Student: How does an antibody grip a patch where charged and polar side chains sit among greasy ones? The site is on an Hsp20 family protein from Shimazuella.

The target sequence is: MKKHNFSQVHELAKAFLGEDFFNEMGQISSSPPSEPIADVYHSRNEVIVVINLPGMENIHTVDFQVEDTDLKIKGSFESPYEAYESSLMERKRGVFERTIPLRDKVFQKYSSARYKKGVLELRYRKQPG

The starting Fv is: VH: QVQLVQSGAEVKKPGSSVKVSCKASGGNSNINNISWVRQAPGQGLEWMGSINLLVEKTNYAQKFQGRVTITADESTSTAYMELSSLRSEDTAVYYCARRGFLDSMHWGQGTLVTVSS VL: DIQMTQSPSSVSASVGDRVTITCRASQGVGSKLNWYQQKPGKAPKLLIYAASKLQSGVPSRFSGSGSGTDFTLTISSLQPEDFATYYCQQRLKGYTFGQGTKVEIK

Co-folded model of the target and the binder:
Amino acid sequence: MKKHNFSQVHELAKAFLGEDFFNEMGQISSSPPSEPIADVYHSRNEVIVVINLPGMENIHTVDFQVEDTDLKIKGSFESPYEAYESSLMERKRGVFERTIPLRDKVFQKYSSARYKKGVLELRYRKQPG
Amino acid sequence: QVQLVQSGAEVKKPGSSVKVSCKASGGNSNINNISWVRQAPGQGLEWMGSINLLVEKTNYAQKFQGRVTITADESTSTAYMELSSLRSEDTAVYYCARRGFLDSMHWGQGTLVTVSS
Amino acid sequence: DIQMTQSPSSVSASVGDRVTITCRASQGVGSKLNWYQQKPGKAPKLLIYAASKLQSGVPSRFSGSGSGTDFTLTISSLQPEDFATYYCQQRLKGYTFGQGTKVEIK
């Protein structure tokens, strides 16, 4: 939903449909999920974070660290194709920074971290309590 | 703030080996990716090789292939560089460096290795 | 391995001068090229990454340009603290350095 392209249309929509409708439309047409996308899995003793980072030749530059119960990850999607003319550009590019909630308290030092087939897998042990 | 702390200076005889350690401590002490760079007196910087634990790969400069071994111990946050068959031309300051966000590098303090008879 | 060739080997210049250092790669490296400054007895300091992007905390008198095989570091108005040796480094395949350019204040 492309609100705000026309301020007069915006004010008429607000007056006619109400502010709740306008806010709901904004949420329906809101931005895609934060990048990079990830899943978080739980076992008795571990939290496993699975992060999609396809084609990362610079995976060593990705920074990840646990703060409290959140995993903070930042890095940059790079494209080797910048010298070519493009006619469609849908892939993510540029700097990313995301906070991934873990739900549980974990030790800051991961028990394993591996990047394979475009996926970064992080395993953290849960803290007692 | 992360710090890379290297082992102390060494004096070695030709034909022997040296193993330099590099320990990450403080802040984010991940050693996922460590590079080794040396600098002979009055000379430029020379990349020797790198280890990337995330992809379990080690990459060596062609000049050092066969003489250098780079390893890491994640449990102690320590990387190692071992150079064998030492010659006087191997006298240099050896640096470890960690690459990070936006290809930044954090350098260790350097380790002087002197090769003399 | 990708060879990196810098020129000049050294330059003697006065405060306020414009200093230009070039770096040539033996094969194309795109924009995967860094510039470092090193002062005697110190570890190198990153100035420019991705050929032209200024590292945080680096003065704006430093700039980088180029892509592919030919790259340039420019110091627009040389300051006394810029007396150092400068290195380019490619990061496409391995991390080879140029041989260095020593900048001396006249």

Tutor: It has to cover the greasy groups while finding partners for the polar ones it buries. Nothing here has been made or tested; structures and binding effects alike are predictions. Numbering is sequential along each chain, and residues without a VH or VL label are the target's.

Student: How would VH R99S change the interaction?

Tutor: It likely wouldn't change its strength, so the starting design remains the current lead. This CDR-H3 arginine hydrogen-bonds to H60 and rests against it; serine keeps only the packing. Elsewhere, VH N30 trades the backbone of F64 for that of Y110.

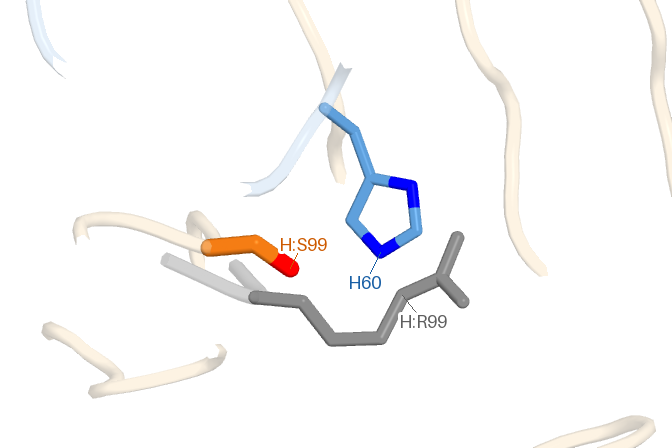
VH R99S beside H60, with the old side chain gray, the new one orange and target residues blue. Here and below, any dashes link polar atoms that lie close in one sampled model; a bond that most other predictions lack is treated as absent in the text.

Student: Does VH N32R + VL L92V bind more tightly or more loosely?

Tutor: More tightly, by prediction, and it becomes the current lead. In CDR-H1, asparagine hydrogen-bonds to Y110. The longer, positive arginine forms a salt bridge with D63, bonds to the F64 backbone and lies against F64 and Y110. Neither residue at VL 92 makes lasting contact, but this mutant cannot separate the swaps.

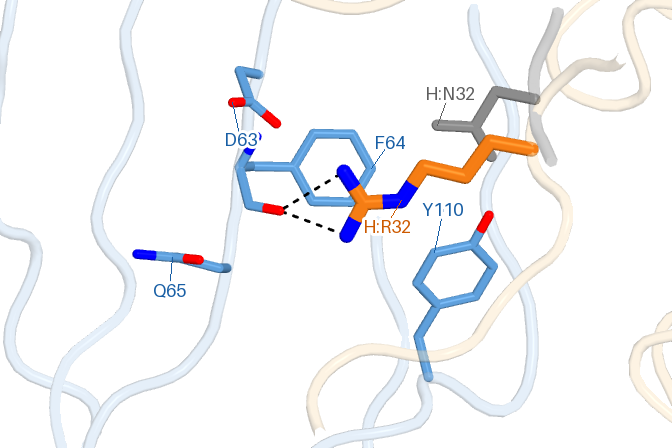
VH N32R with D63, F64, Q65 and Y110.

Student: Should VH N28Y bind worse than the current lead?

Tutor: Yes, it is predicted to be far worse. Tyrosine keeps this CDR-H1 asparagine's packing on Q65 and adds a hydrogen bond to D63, so the contacts don't explain the drop.

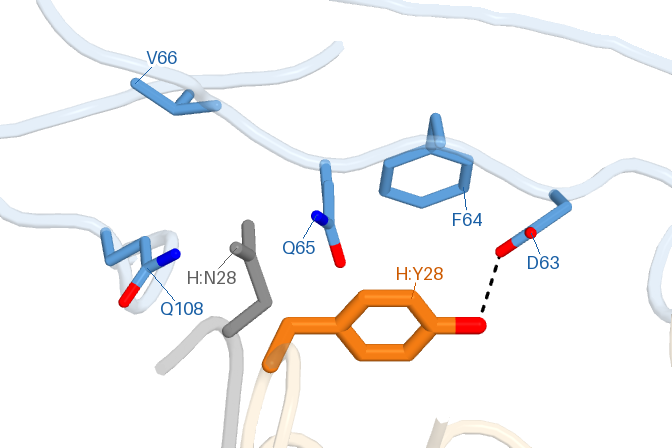
VH N28Y near D63, F64 and Q65.

Student: Would you expect VL K32R to destabilise the complex?

Tutor: No, stability likely stays the same, and the swap is set aside. The CDR-L1 lysine only grazes E57 and N58. Arginine makes a salt bridge with E57, perhaps one too exposed to water to pay.

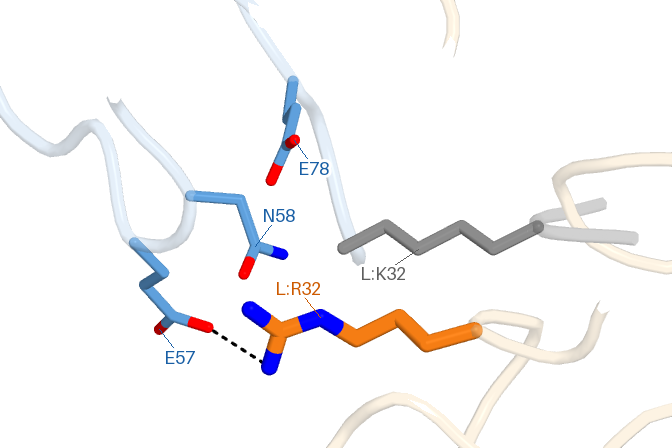
VL K32R with E57, N58 and E78.

Student: VH D103N: keep or toss?

Tutor: Toss; predicted binding worsens. The CDR-H3 aspartate brushes H60 and T61, while asparagine brushes D63. VH R32 loses its salt bridge, and VH F101 leaves G75 and V95, suggesting that removing the charge disturbs the pose.

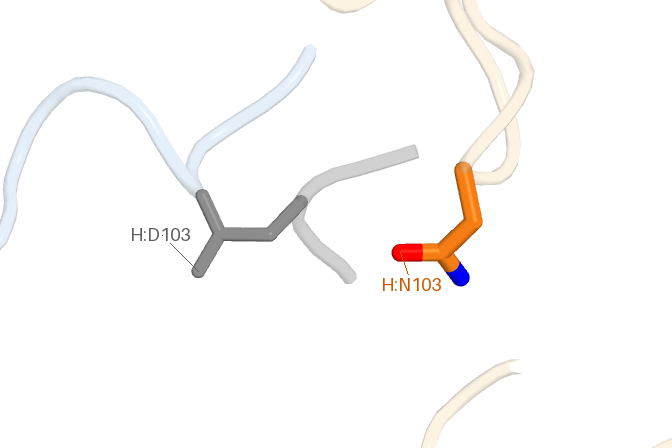
VH D103N, with the old binder overlaid on the new pose and no target residue near enough to draw.

Student: After VH D103L + VL R91L, how well does it bind?

Tutor: Probably less well. VH L103 bonds to D63 through its backbone, but VH F101 leaves V95, and VL 91, in CDR-L3, loses its faint touch on N58. Both swaps remove a charge, and neither can be blamed alone.

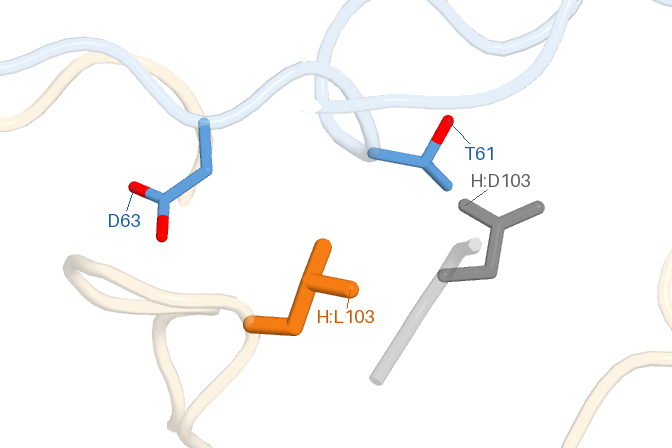
VH D103L near T61 and D63, with the old binder overlaid on the new pose.

Student: What would VH L102G do to the interaction?

Tutor: It is expected to weaken it. Leucine hardly meets T61 and S76, and glycine gains a backbone bond to D63. Yet VH F101 slides from G75 and V95 toward D63 and Q65, so glycine's flexibility may let CDR-H3 slip.

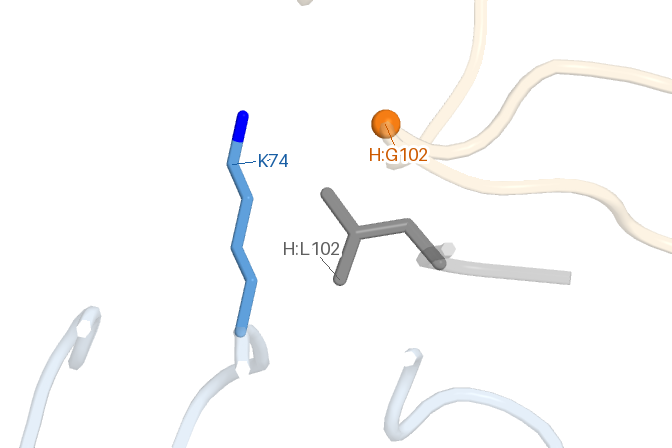
VH L102G near K74, with the old binder overlaid on the new pose.

Student: Is VH R99S tighter or looser on the current lead?

Tutor: Tighter, in the prediction, so it is carried forward. Here arginine only packs against H60, with no hydrogen bond to give up. Serine mostly withdraws, and although VH F101 leaves V95, VH L102 gains a backbone-to-backbone bond with T61. The smaller residue may let the loop settle.

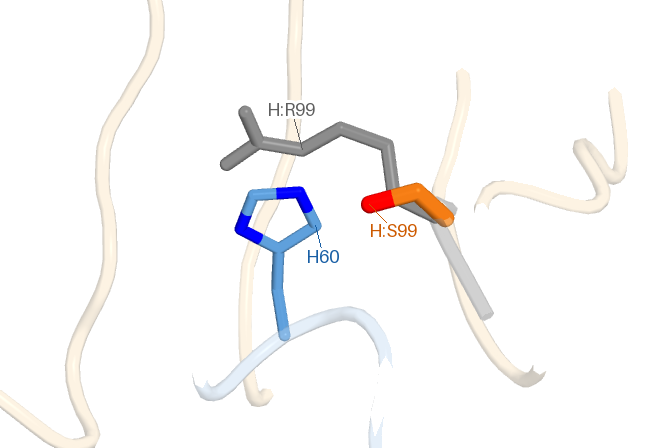
VH R99S beside H60.

Student: Should VH N28I bind worse?

Tutor: Yes, far worse by prediction. Asparagine now bonds to the F64 backbone, which isoleucine's side chain cannot do, and the mutant has no reliable modelled pose. Given the tyrosine result, this spot may need something small and polar.

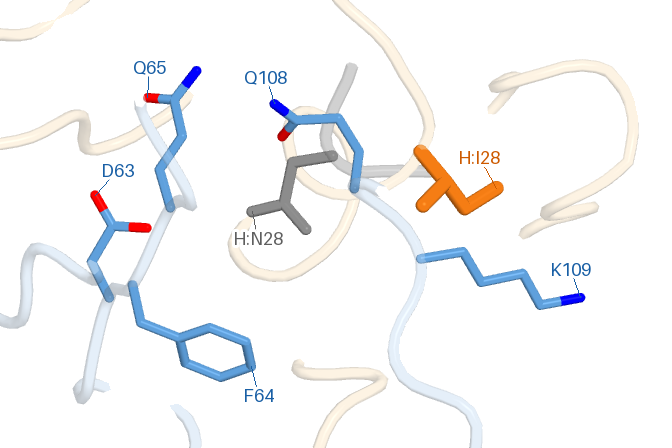
VH N28I near D63, F64, Q65 and K109.

Student: Would VL K32R destabilise the complex now?

Tutor: No, it is likely stabilised, and this mutant becomes the current lead. Lysine skims E57, N58 and E78, whereas arginine hydrogen-bonds to N58 and packs against it. Its partner earlier was E57, so its value seems to depend on the surrounding design.

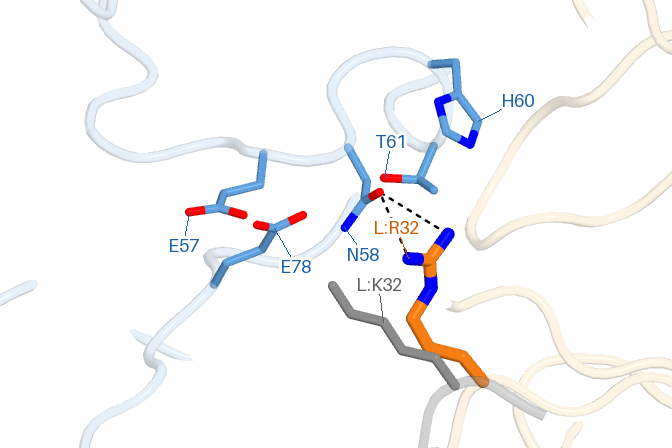
VL K32R with E57, N58 and E78.

Student: Keep or toss VH N30R?

Tutor: Toss; predicted binding falls sharply. This CDR-H1 asparagine nestles against K109 and Y110 and bonds to the Y110 backbone. With arginine, no trustworthy pose emerges. Its bulk, or a positive charge beside K109, could be responsible.

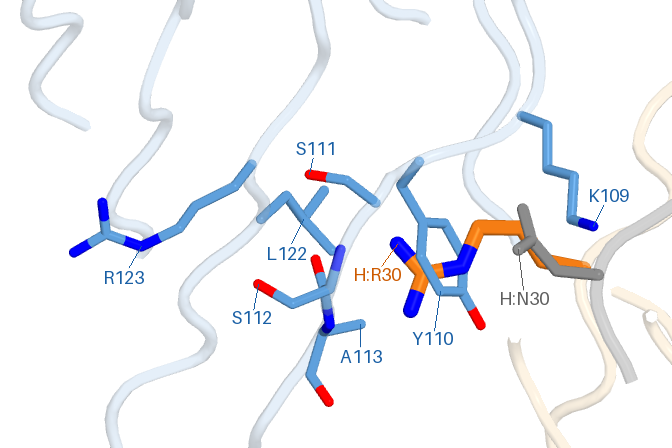
VH N30R near K109 and Y110, with the mutant overlaid on the earlier design's pose.

Student: How well does it bind after VH E56G?

Tutor: Probably less well. This CDR-H2 glutamate lies along R114 and pairs with its charge; glycine does neither. New hydrogen bonds from VH R32 and VH N52 apparently don't compensate.

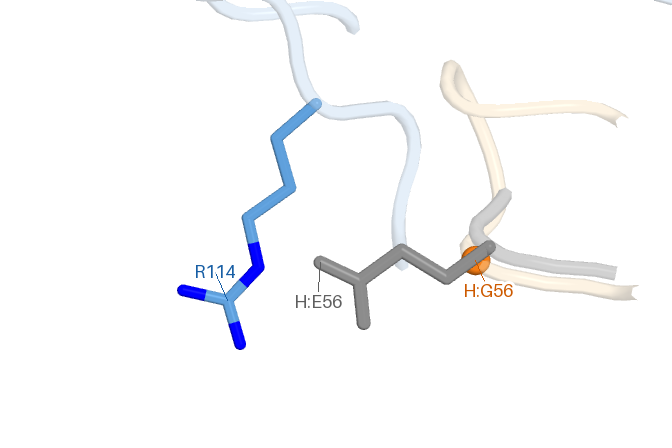
VH E56G beside R114.

Student: How would VH L54I change the interaction?

Tutor: Its strength likely wouldn't change, so leucine stays. Both pack against I59 and A113 and pair backbones with Y115. Isoleucine adds packing on R114 and Y115, but either greasy shape seems to serve.

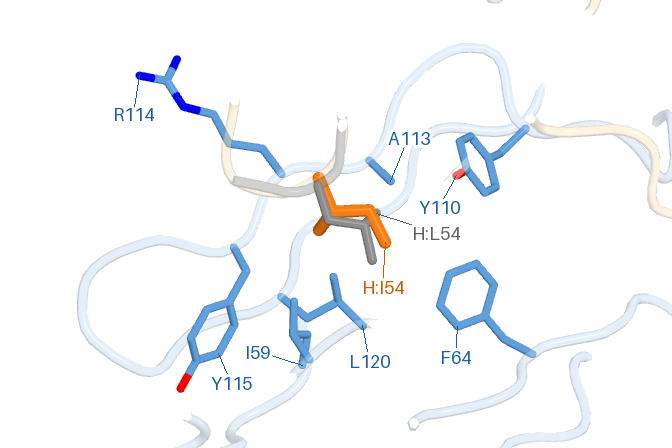
VH L54I among I59, A113, R114 and Y115.

Student: Is VL R91Y + VL Y95I tighter or looser?

Tutor: Looser, as modelled. Both original CDR-L3 residues just skirt H60; the new tyrosine grazes N58, and isoleucine has no steady partner. VL R32 loses its hold on N58, a plausible cost that can't be assigned to either swap.

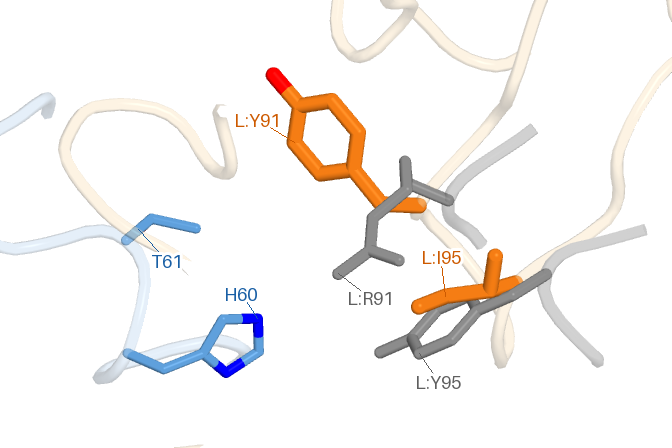
VL R91Y + VL Y95I near H60 and T61.

Student: Should VH R32N bind worse?

Tutor: Yes, far worse in the prediction. The D63 salt bridge and the F64 contacts vanish, asparagine hardly reaches Y110, and framework VH E74 loses its bond to Y110. Reversing this swap alone supports arginine as the main source of the earlier paired gain.

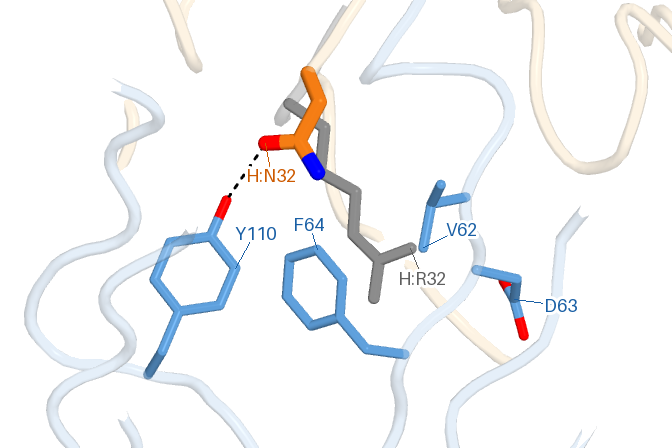
VH R32N with V62, D63, F64 and Y110.

Student: Would you expect VH V55A to destabilise the complex?

Tutor: Yes, it likely does. This CDR-H2 valine sits against Y115, while alanine only brushes it and I59, and VH R32 comes off Y110. Alanine is presumably too short to cover the ring.

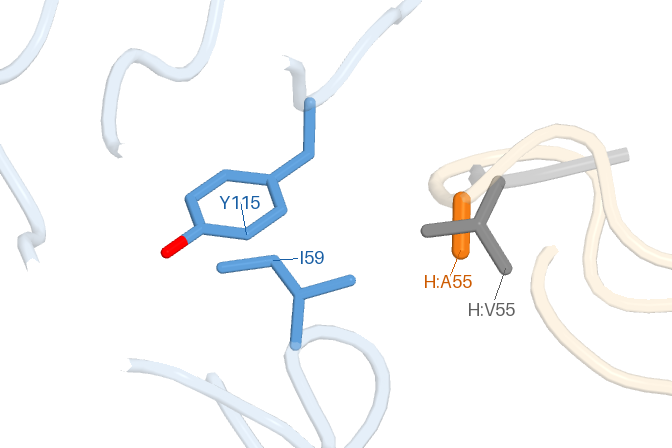
VH V55A near I59 and Y115.

Student: Which design comes out best overall?

Tutor: The one carrying VH N32R + VH R99S + VL K32R + VL L92V, with a confidently modelled interface and far better predicted binding than the start.

Its sequence is: VH: QVQLVQSGAEVKKPGSSVKVSCKASGGNSNIRNISWVRQAPGQGLEWMGSINLLVEKTNYAQKFQGRVTITADESTSTAYMELSSLRSEDTAVYYCARSGFLDSMHWGQGTLVTVSS VL: DIQMTQSPSSVSASVGDRVTITCRASQGVGSRLNWYQQKPGKAPKLLIYAASKLQSGVPSRFSGSGSGTDFTLTISSLQPEDFATYYCQQRVKGYTFGQGTKVEIK

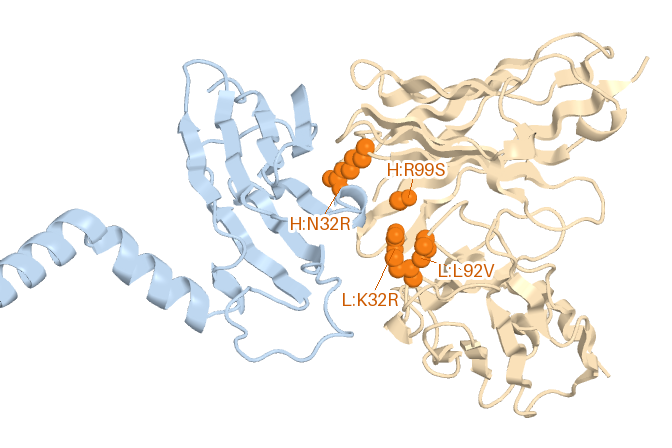
The final complex, with the target pale blue, the binder pale orange and side chains that differ from the start as orange spheres.

Student: So what does this target want from a binder?

Tutor: The predictions favor a CDR-H1 with arginine at VH 32, reaching D63, F64 and Y110, and compact asparagines at VH 28 and VH 30, bonding to the target's backbone. In CDR-H2 they favor leucine or isoleucine at VH 54 against I59 and A113, valine at VH 55 against Y115, and glutamate at VH 56 opposite R114.

In CDR-H3, VH F101 covers K74 and G75, with VH L102 and VH D103 best retained. Serine at VH 99 and arginine at VL 32, facing N58, help only once other swaps are present. The predictions argue against bulky or greasy replacements for the two asparagines, against trimming VH 55, VH 56 or VH 102, and against assuming that an extra contact means a tighter complex.